# Mutating a minibinder against an acyl carrier protein

The target is an acyl carrier protein from an unclassified Micromonospora.

Target sequence: MRMTITEEVQQQIAAVCEVGLEEIDLAARLSDLPHMDSLRFVELVAWARDRWQIDLRWNTLLDVQTGHAFVDLIEAARGRDLPEQRPHPSPDLRPGL

Starting binder sequence: SKTIRVYIAIRKDEDGRPYLYLDIESDDGKRMPFVYRLTDEEVRSRGRIKARIRRIVRDIAELADPDERIIVYYVFLEQ

Folding the sequences together gives this model.
């Protein structure tokens, strides 16, 4: 069974904040989550960057107020990295020439 | 060029216990505040507080774009 991005993020926030999953409300402000601080937030972001191979920087991160908004940012960043409109007939992912 | 500003203050809570207040701000004025509780050891040692601040700033810098500058402001805030 596949976990959703939402489920993965909730689990990781709980792990980073060292609390149970039931204590994480994704609708709450990230700054209001138990034990949340900038070090834990940076760790969470680093995990997400590695987990989905996406680039997250302060210019987009400062708009994120809640865990749900963080999930939305991840989904948006993944959508930009995928060639969606017109797949190349060749399986080569580089434009090359 | 873009700048990320980090405002760091030592504040006291209602019980008089010190904590670090940190506010990260972009050039367009968006802000994200953080509060750090100090351990008993940190409360007793300026060196440990300074080391923690350096670690925090280093971690913040990891998420900056390569052409962004990090400027740190040490501010006393009464509360």
């Amino acid at each position: 069974m596949r976990m959703t991005i939402t489920e993965e993020v909730q689990q990781q926030i709980a792990a980073v904040c060292e609390v149970g999953l039931e204590e994480i409300d994704l609708a709450a402000r990230l700054s209001d989550l138990p034990h949340m601080d900038s070090l834990r937030f940076v760790e969470l972001v680093a995990w997400a960057r590695d987990r989905w191979q996406i680039d997250l920087r302060w210019n987009t991160l400062l708009d994120v107020q809640t865990g749900h908004a963080f999930v939305d940012l991840i989904e948006a960043a993944r959508g930009r990295d995928l060639p969606e409109q017109r797949p190349h007939p060749s399986p080569d992912l580089r434009p090359g020439l | 060029s873009k700048t990320i500003r980090v405002y760091i203050a030592i504040r006291k809570d209602e019980d008089g216990r010190p904590y670090l207040y940190l506010d990260i701000e972009s050039d367009d004025g968006k802000r994200m505040p953080f509060v750090y509780r100090l351990t008993d050891e940190e409360v007793r040692s300026r060196g440990r507080i300074k080391a923690r601040i350096r670690r925090i700033v280093r971690d913040i810098a990891e998420l900056a774009d390569p052409d962004e500058r990090i400027i740190v402001y040490y501010v006393f805030l009464e509360q």

All structures and binding outcomes here come from computational prediction, and none has been measured.

## 1. Arg52→Gly

What happens when Arg52, in the binder's second helix, becomes glycine? The starting design has no reliable pose on the target, so the arginine has no known partners.

Predicted binding is weaker, and the mutant also lacks a reliable pose. Glycine's flexibility may loosen the helix.

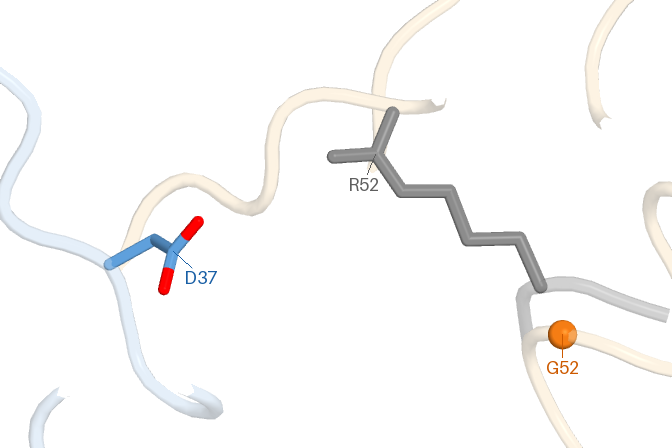
Arg52→Gly near target Asp37, with the old side chain in gray, the new in orange and the target's residues in blue. In every panel, a dashed line is a polar contact in that particular model; the discussion ignores those that don't recur across predictions.

## 2. Phe34→Trp

Does a larger ring help at Phe34, in the binder's third strand? Its contacts in the starting design are also unknown.

The calculation disfavors tryptophan. The placement remains uncertain, so contacts offer no explanation.

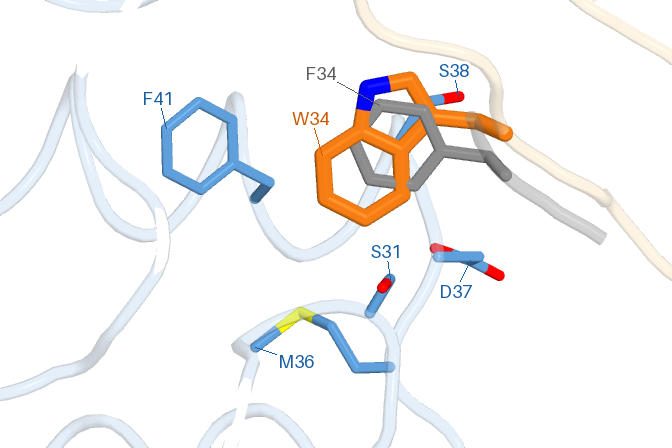
Phe34→Trp with target Ser31, Met36, Asp37, Ser38 and Phe41.

## 3. Phe76→Leu

What about leucine for the binder's Phe76, a loop residue with no established partner?

Predicted affinity is essentially unchanged, and still no dependable pose appears. The starting design remains the running best.

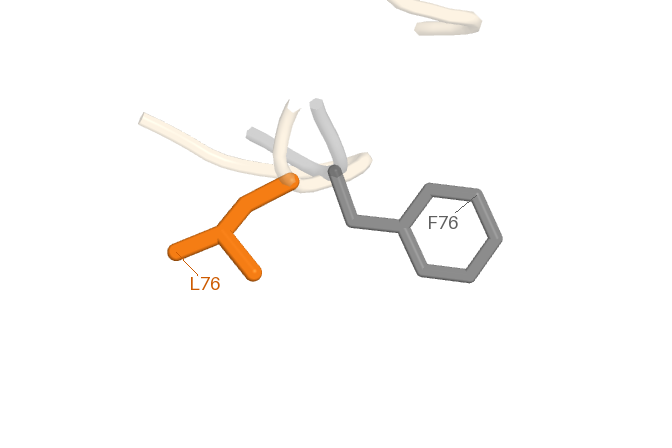
Phe76→Leu, with the old binder laid onto the new pose and no target residue close enough to draw.

## 4. Tyr36→His and Ile60→Leu

How does the binder respond to mutations in its third strand and second helix together? Neither Tyr36 nor Ile60 has contacts that can be assigned.

Predicted affinity is much higher, and this mutant becomes the running best. A clear pose emerges: His36 lies against target Asp37, Ser38 and Leu39, hydrogen-bonding to the serine's side chain and backbone. Leu60 rests on target Trp58 and hydrogen-bonds to it through the binder's backbone. A compact polar ring and a reshaped hydrophobic side chain plausibly suit these patches, but their contributions cannot be separated.

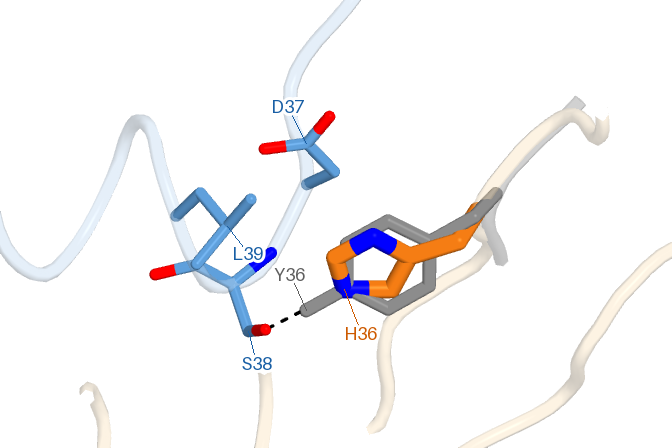
Tyr36→His with target Asp37, Ser38 and Leu39.

## 5. Phe34→Trp

With a pose in place, how does tryptophan fare at binder position 34? The phenylalanine sits against target Asp37, Ser38 and Phe41.

The mutant is predicted to bind more weakly. Tryptophan keeps those partners and reaches target Leu30, Ser31 and Met36, while binder Leu63 picks up target Leu61. Touching more need not mean fitting better, and the larger ring may sit awkwardly.

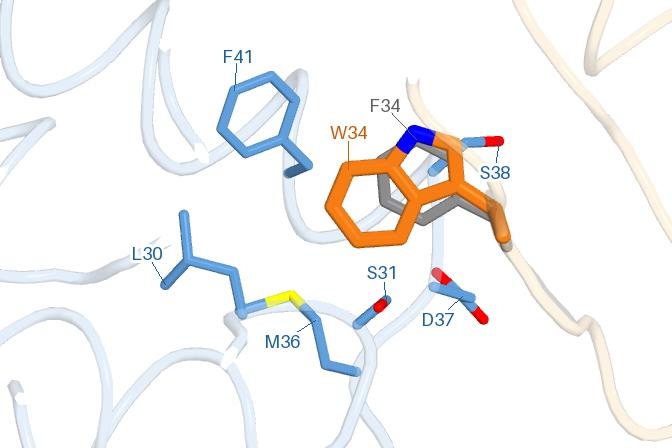
Phe34→Trp with target Leu30, Ser31, Met36, Asp37, Ser38 and Phe41.

## 6. Leu22→Met and His36→Gln

What if both positions take more flexible side chains? Leu22, in the binder's second strand, only grazes target Ser38, while His36 hydrogen-bonds to that serine and touches target Asp37 and Leu39.

Predicted binding is far weaker. Met22 still grazes the serine, and Gln36 preserves the hydrogen bonds but loses Leu39. The histidine ring's packing may matter, though methionine could share the blame.

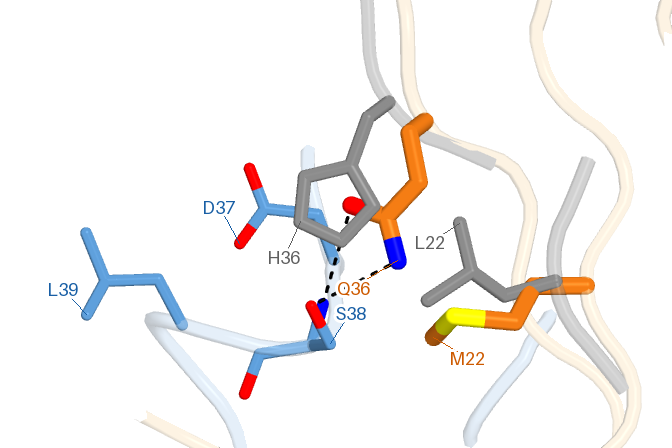
His36→Gln and Leu22→Met with target Asp37, Ser38 and Leu39.

## 7. Leu60→Phe

Would an aromatic ring suit binder position 60, where leucine leans on target Trp58 and the backbone hydrogen-bonds to it?

The calculation strongly disfavors it. Phe60 retains both interactions and adds target Ser38 and Val42, and binder Asp59 now touches Val42 too. No lost contact explains the result, but the rigid ring may crowd the space between the proteins.

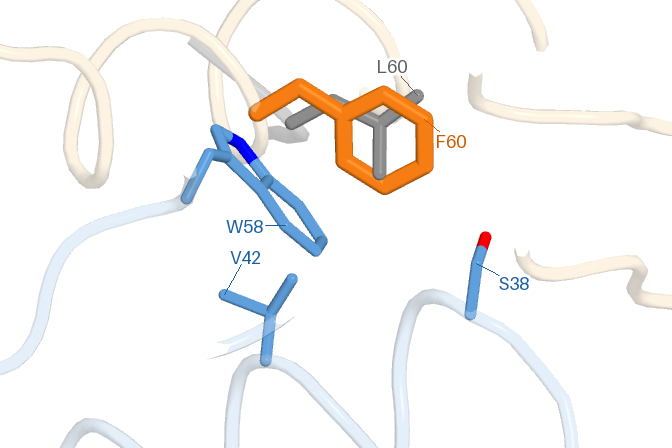
Leu60→Phe with target Ser38, Val42 and Trp58.

## 8. Leu22→Arg and His36→Gln

Does glutamine at binder position 36 do differently alongside a charge at 22? Again, Leu22 skims target Ser38, and His36 engages target Asp37, Ser38 and Leu39.

Predicted affinity is much lower, and the pose becomes unreliable. Arginine may be hard to accommodate in a hydrophobic spot. Both mutants carrying Gln36 fare badly, yet neither tests it alone.

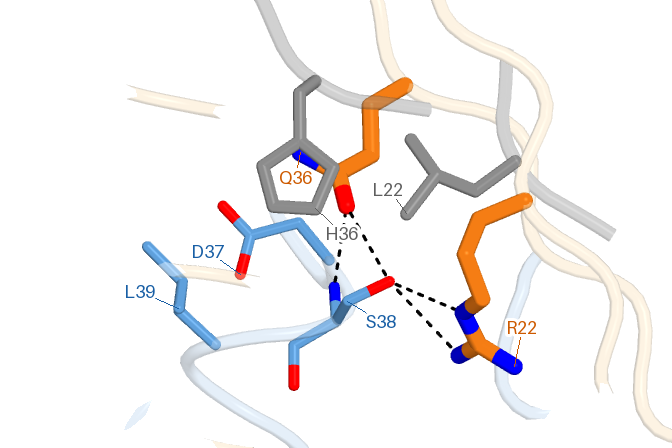
His36→Gln and Leu22→Arg with target Asp37, Ser38 and Leu39.

## 9. Leu22→Val

What does a shorter, branched side chain do at binder Leu22, which only brushes target Ser38?

This mutant is predicted to bind more tightly and becomes the running best. Valine also just brushes the serine, but binder Arg55 now meets target Leu39, and binder Leu63 meets target Arg49. The benefit seems indirect: valine suits strands and may let the neighboring helix settle against the target.

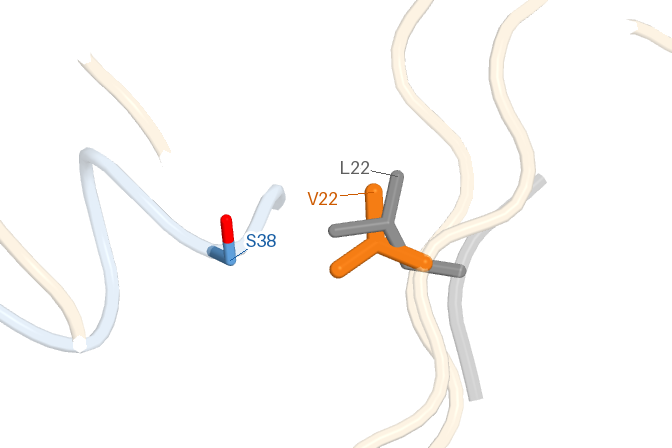
Leu22→Val with target Ser38.

## 10. Ala64→Trp

Can the loop after the binder's second helix take a large ring? Ala64 uses its backbone to hydrogen-bond to target Arg57.

The mutation is predicted to be harmful. Trp64 keeps that bond and touches target Trp58, but binder Arg55 and Ile56 lose target Leu39, and binder Asp65 loses its salt bridge to Arg57. The bulk probably shifts the helix and loop.

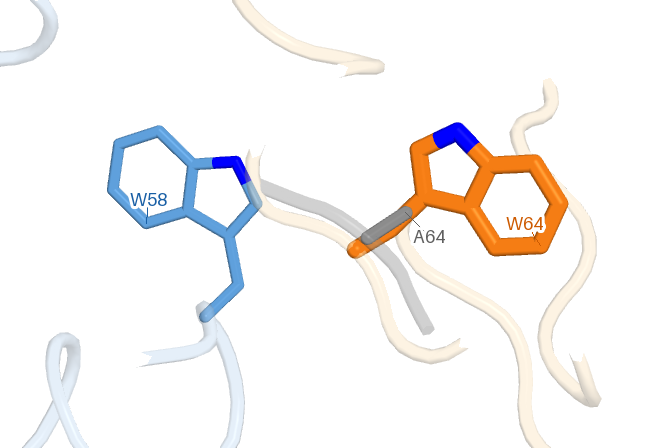
Ala64→Trp with target Trp58.

## 11. Phe34→Leu and Leu63→Ile

Are two hydrophobic swaps tolerated? Binder Phe34 covers target Met36, Asp37, Ser38 and Phe41. Leu63, ending the binder's second helix, nestles among target Val42, Val45, Arg49, Trp58 and Leu61, and shares a backbone-to-backbone hydrogen bond with Trp58.

Predicted binding is much weaker, with no trustworthy pose. Losing the flat ring could be responsible, as could isoleucine's branching next to the helix backbone, or both.

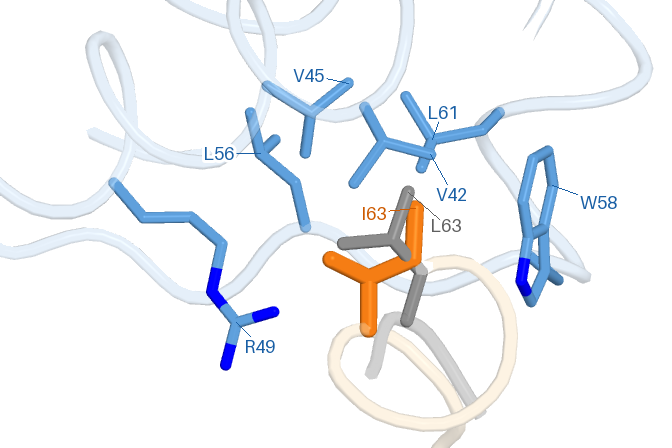
Leu63→Ile with target Val42, Val45, Arg49, Leu56, Trp58 and Leu61.

## 12. Val35→Trp

What would tryptophan do at Val35, in the binder's third strand, which makes only glancing contact with target Met36 and Asp37?

Predicted affinity is lower. Tryptophan merely skims those residues and target Ser31, while binder Leu63 loses target Arg49. The ring seems to disturb the fit without finding a pocket.

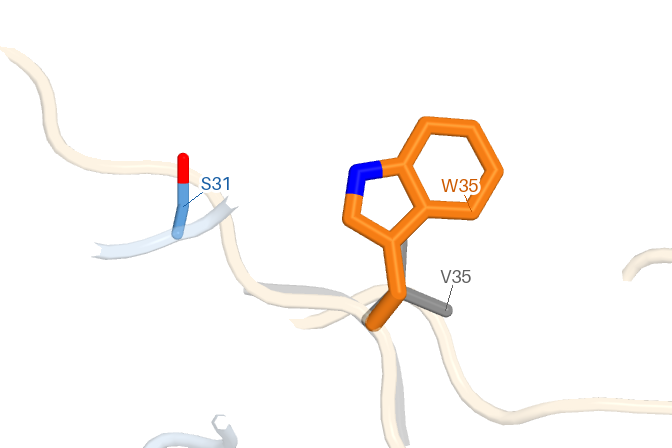
Val35→Trp with target Ser31.

## 13. Leu63→Met

Can methionine stand in for binder Leu63 among target Val42, Val45, Arg49, Trp58 and Leu61?

The mutant is predicted to bind far more weakly. Met63 keeps the backbone hydrogen bond with Trp58 and most of the packing, trading Arg49 for target Phe41. This pocket appears to care about shape as well as hydrophobicity, preferring leucine's forked end to a flexible, unbranched chain.

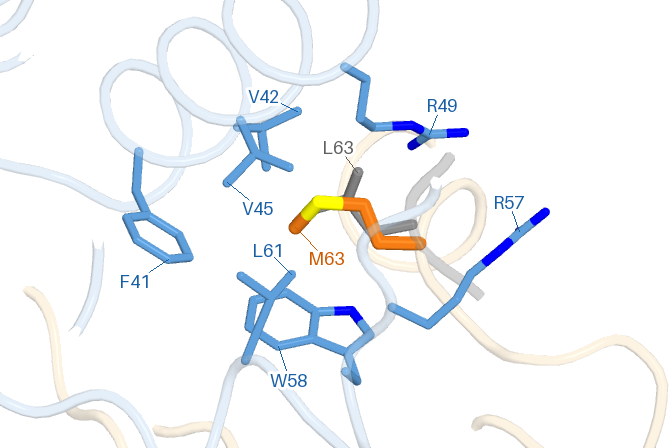
Leu63→Met with target Phe41, Val42, Val45, Arg49, Arg57, Trp58 and Leu61.

## 14. Val22→Ala

What happens if binder Val22, in marginal contact with target Ser38, shrinks to alanine?

Predicted affinity falls sharply, and the binder no longer has a dependable placement. So light a contact hardly explains this. Valine may support the binder's own fold, with alanine leaving a cavity or weakening the strand.

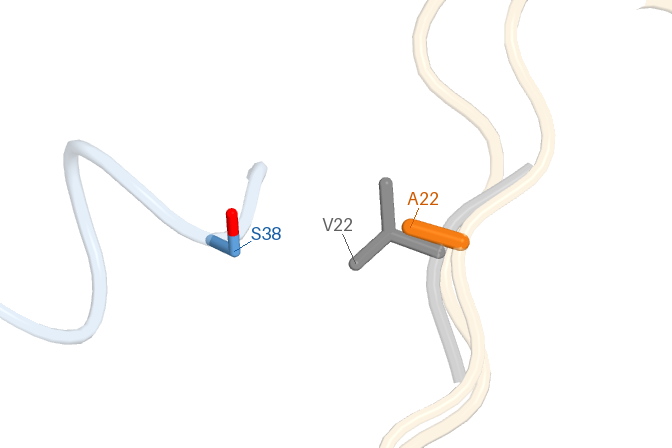
Val22→Ala with target Ser38, the mutant laid onto the earlier design's pose.

## 15. Arg52→Val

How does valine compare with Arg52, which sits in the binder's second helix and lightly touches target Asp37 and Leu39?

Predicted binding is stronger, making this the running best. Val52 has no persistent target contact, but binder His36 leaves target Ser38 and hydrogen-bonds to target Asp37 instead. Removing the long arginine may free the histidine to pair with the aspartate, while valine keeps the backbone less floppy than glycine would.

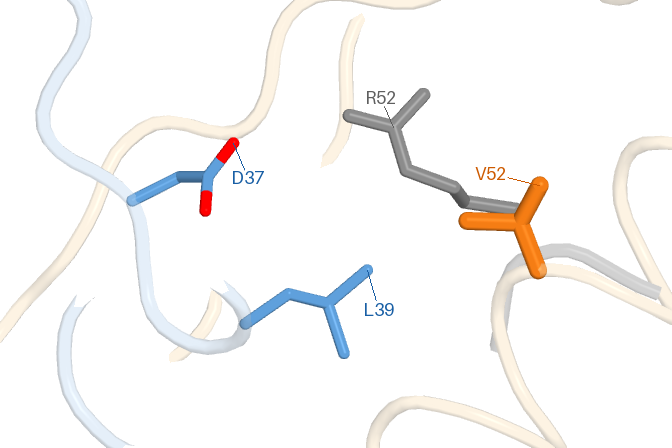
Arg52→Val with target Asp37 and Leu39.

## 16. Phe34→Trp and Asp59→Thr

What if a larger ring comes with one less charge on the second helix? Binder Phe34 now touches target Ser31, Met36, Asp37, Ser38 and Phe41, and binder Asp59 lies against target Leu39 and Val42.

The calculation disfavors the pair. Trp34 adds target Leu30 and Thr59 keeps the aspartate's partners, but binder Lys30 loses target Leu62 and binder Arg55 loses Leu39. Tryptophan's earlier results make it a suspect, while threonine's own effect is unknown.

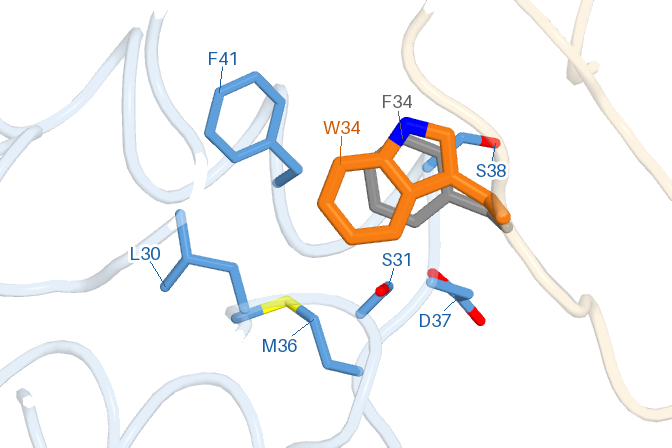
Phe34→Trp with target Leu30, Ser31, Met36, Asp37, Ser38 and Phe41.

## 17. Phe34→Trp and Phe76→Leu

How does the same ring combine with a loop mutation? Binder Phe34 spans target Ser31, Met36, Asp37, Ser38 and Phe41, whereas binder Phe76 has no lasting target contact.

Predicted affinity is lower. Trp34 again extends to target Leu30, and Leu76 stays out of the interface. Since Phe76→Leu was predicted to be harmless in the starting design, tryptophan is the likelier cause.

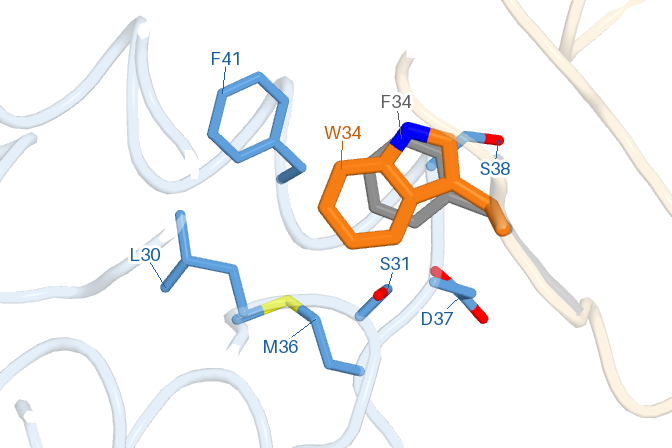
Phe34→Trp with target Leu30, Ser31, Met36, Asp37, Ser38 and Phe41.

## 18. Phe34→Trp

What does tryptophan do alone in the running best, replacing binder Phe34 on that same patch around target Asp37 and Phe41?

It is predicted to be harmful, although it keeps the phenylalanine's partners and adds target Leu30. This mutation could therefore account for both preceding results, and the site seems sized for the smaller ring.

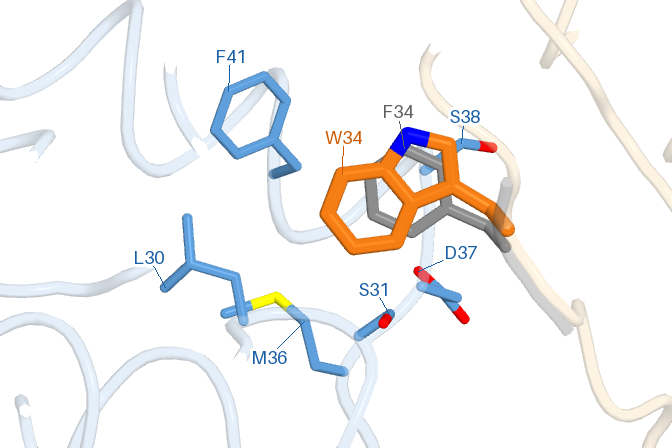
Phe34→Trp with target Leu30, Ser31, Met36, Asp37, Ser38 and Phe41.

## 19. Ile56→Met

Does methionine suit position 56 in the binder's second helix, where isoleucine presses against target Leu39?

Predicted binding is much weaker. Met56 still touches Leu39, but binder Arg55 loses it, binder Asp59 loses target Val42, and binder Asp65 is no longer near the like-charged target Asp55. Isoleucine's stiffer, branched shape may hold the helix in place.

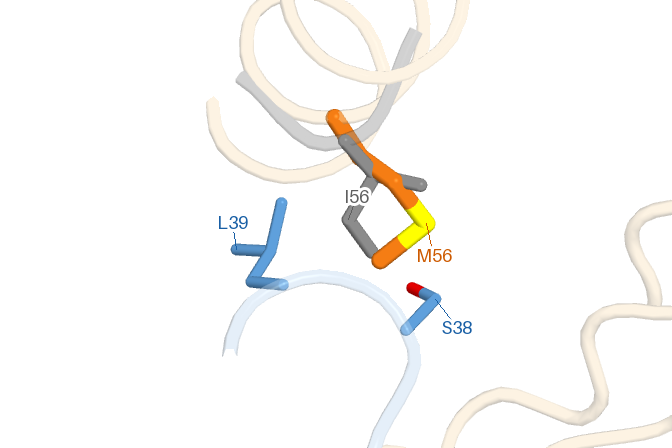
Ile56→Met with target Ser38 and Leu39.

## What this target wants from a binder

The best design overall is mutant 15, carrying Leu22→Val, Tyr36→His, Arg52→Val and Ile60→Leu. Its predicted affinity is far higher than the starting design's, and its interface is modelled with confidence.

Final binder sequence: SKTIRVYIAIRKDEDGRPYLYVDIESDDGKRMPFVHRLTDEEVRSRGRIKAVIRRIVRDLAELADPDERIIVYYVFLEQ

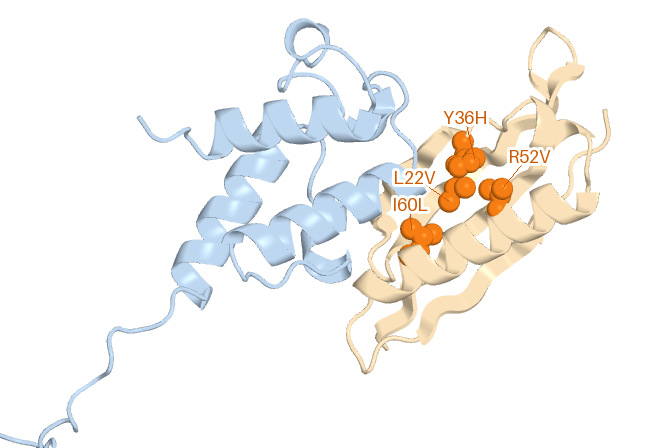
The final complex, with the target in pale blue, the binder in pale orange and the side chains that differ from the start as orange spheres.

The predictions favor closely fitted hydrophobic side chains along the binder's second helix: Ile56 on target Leu39, Leu60 on target Trp58, and Leu63 among target Val42, Val45, Arg49, Trp58 and Leu61. On the third strand, they favor Phe34 beside target Phe41, with His36 hydrogen-bonded to target Asp37. Valine is favored at binder positions 22 and 52, probably for indirect reasons, and a small residue at 64.

Other modelled contacts were not tested by mutation. Binder Ile4, Ile24 and Met32 help cover target Trp58, Leu62 and Phe41, while salt bridges join binder Lys30 to target Asp63 and binder Asp65 to target Arg57.

The calculations argue against tryptophan at binder positions 34, 35 and 64, phenylalanine at 60, methionine at 56 and 63, alanine at 22 and, in the starting design, glycine at 52. For this target, they favor side chains that match the available shape over larger ones that simply touch more.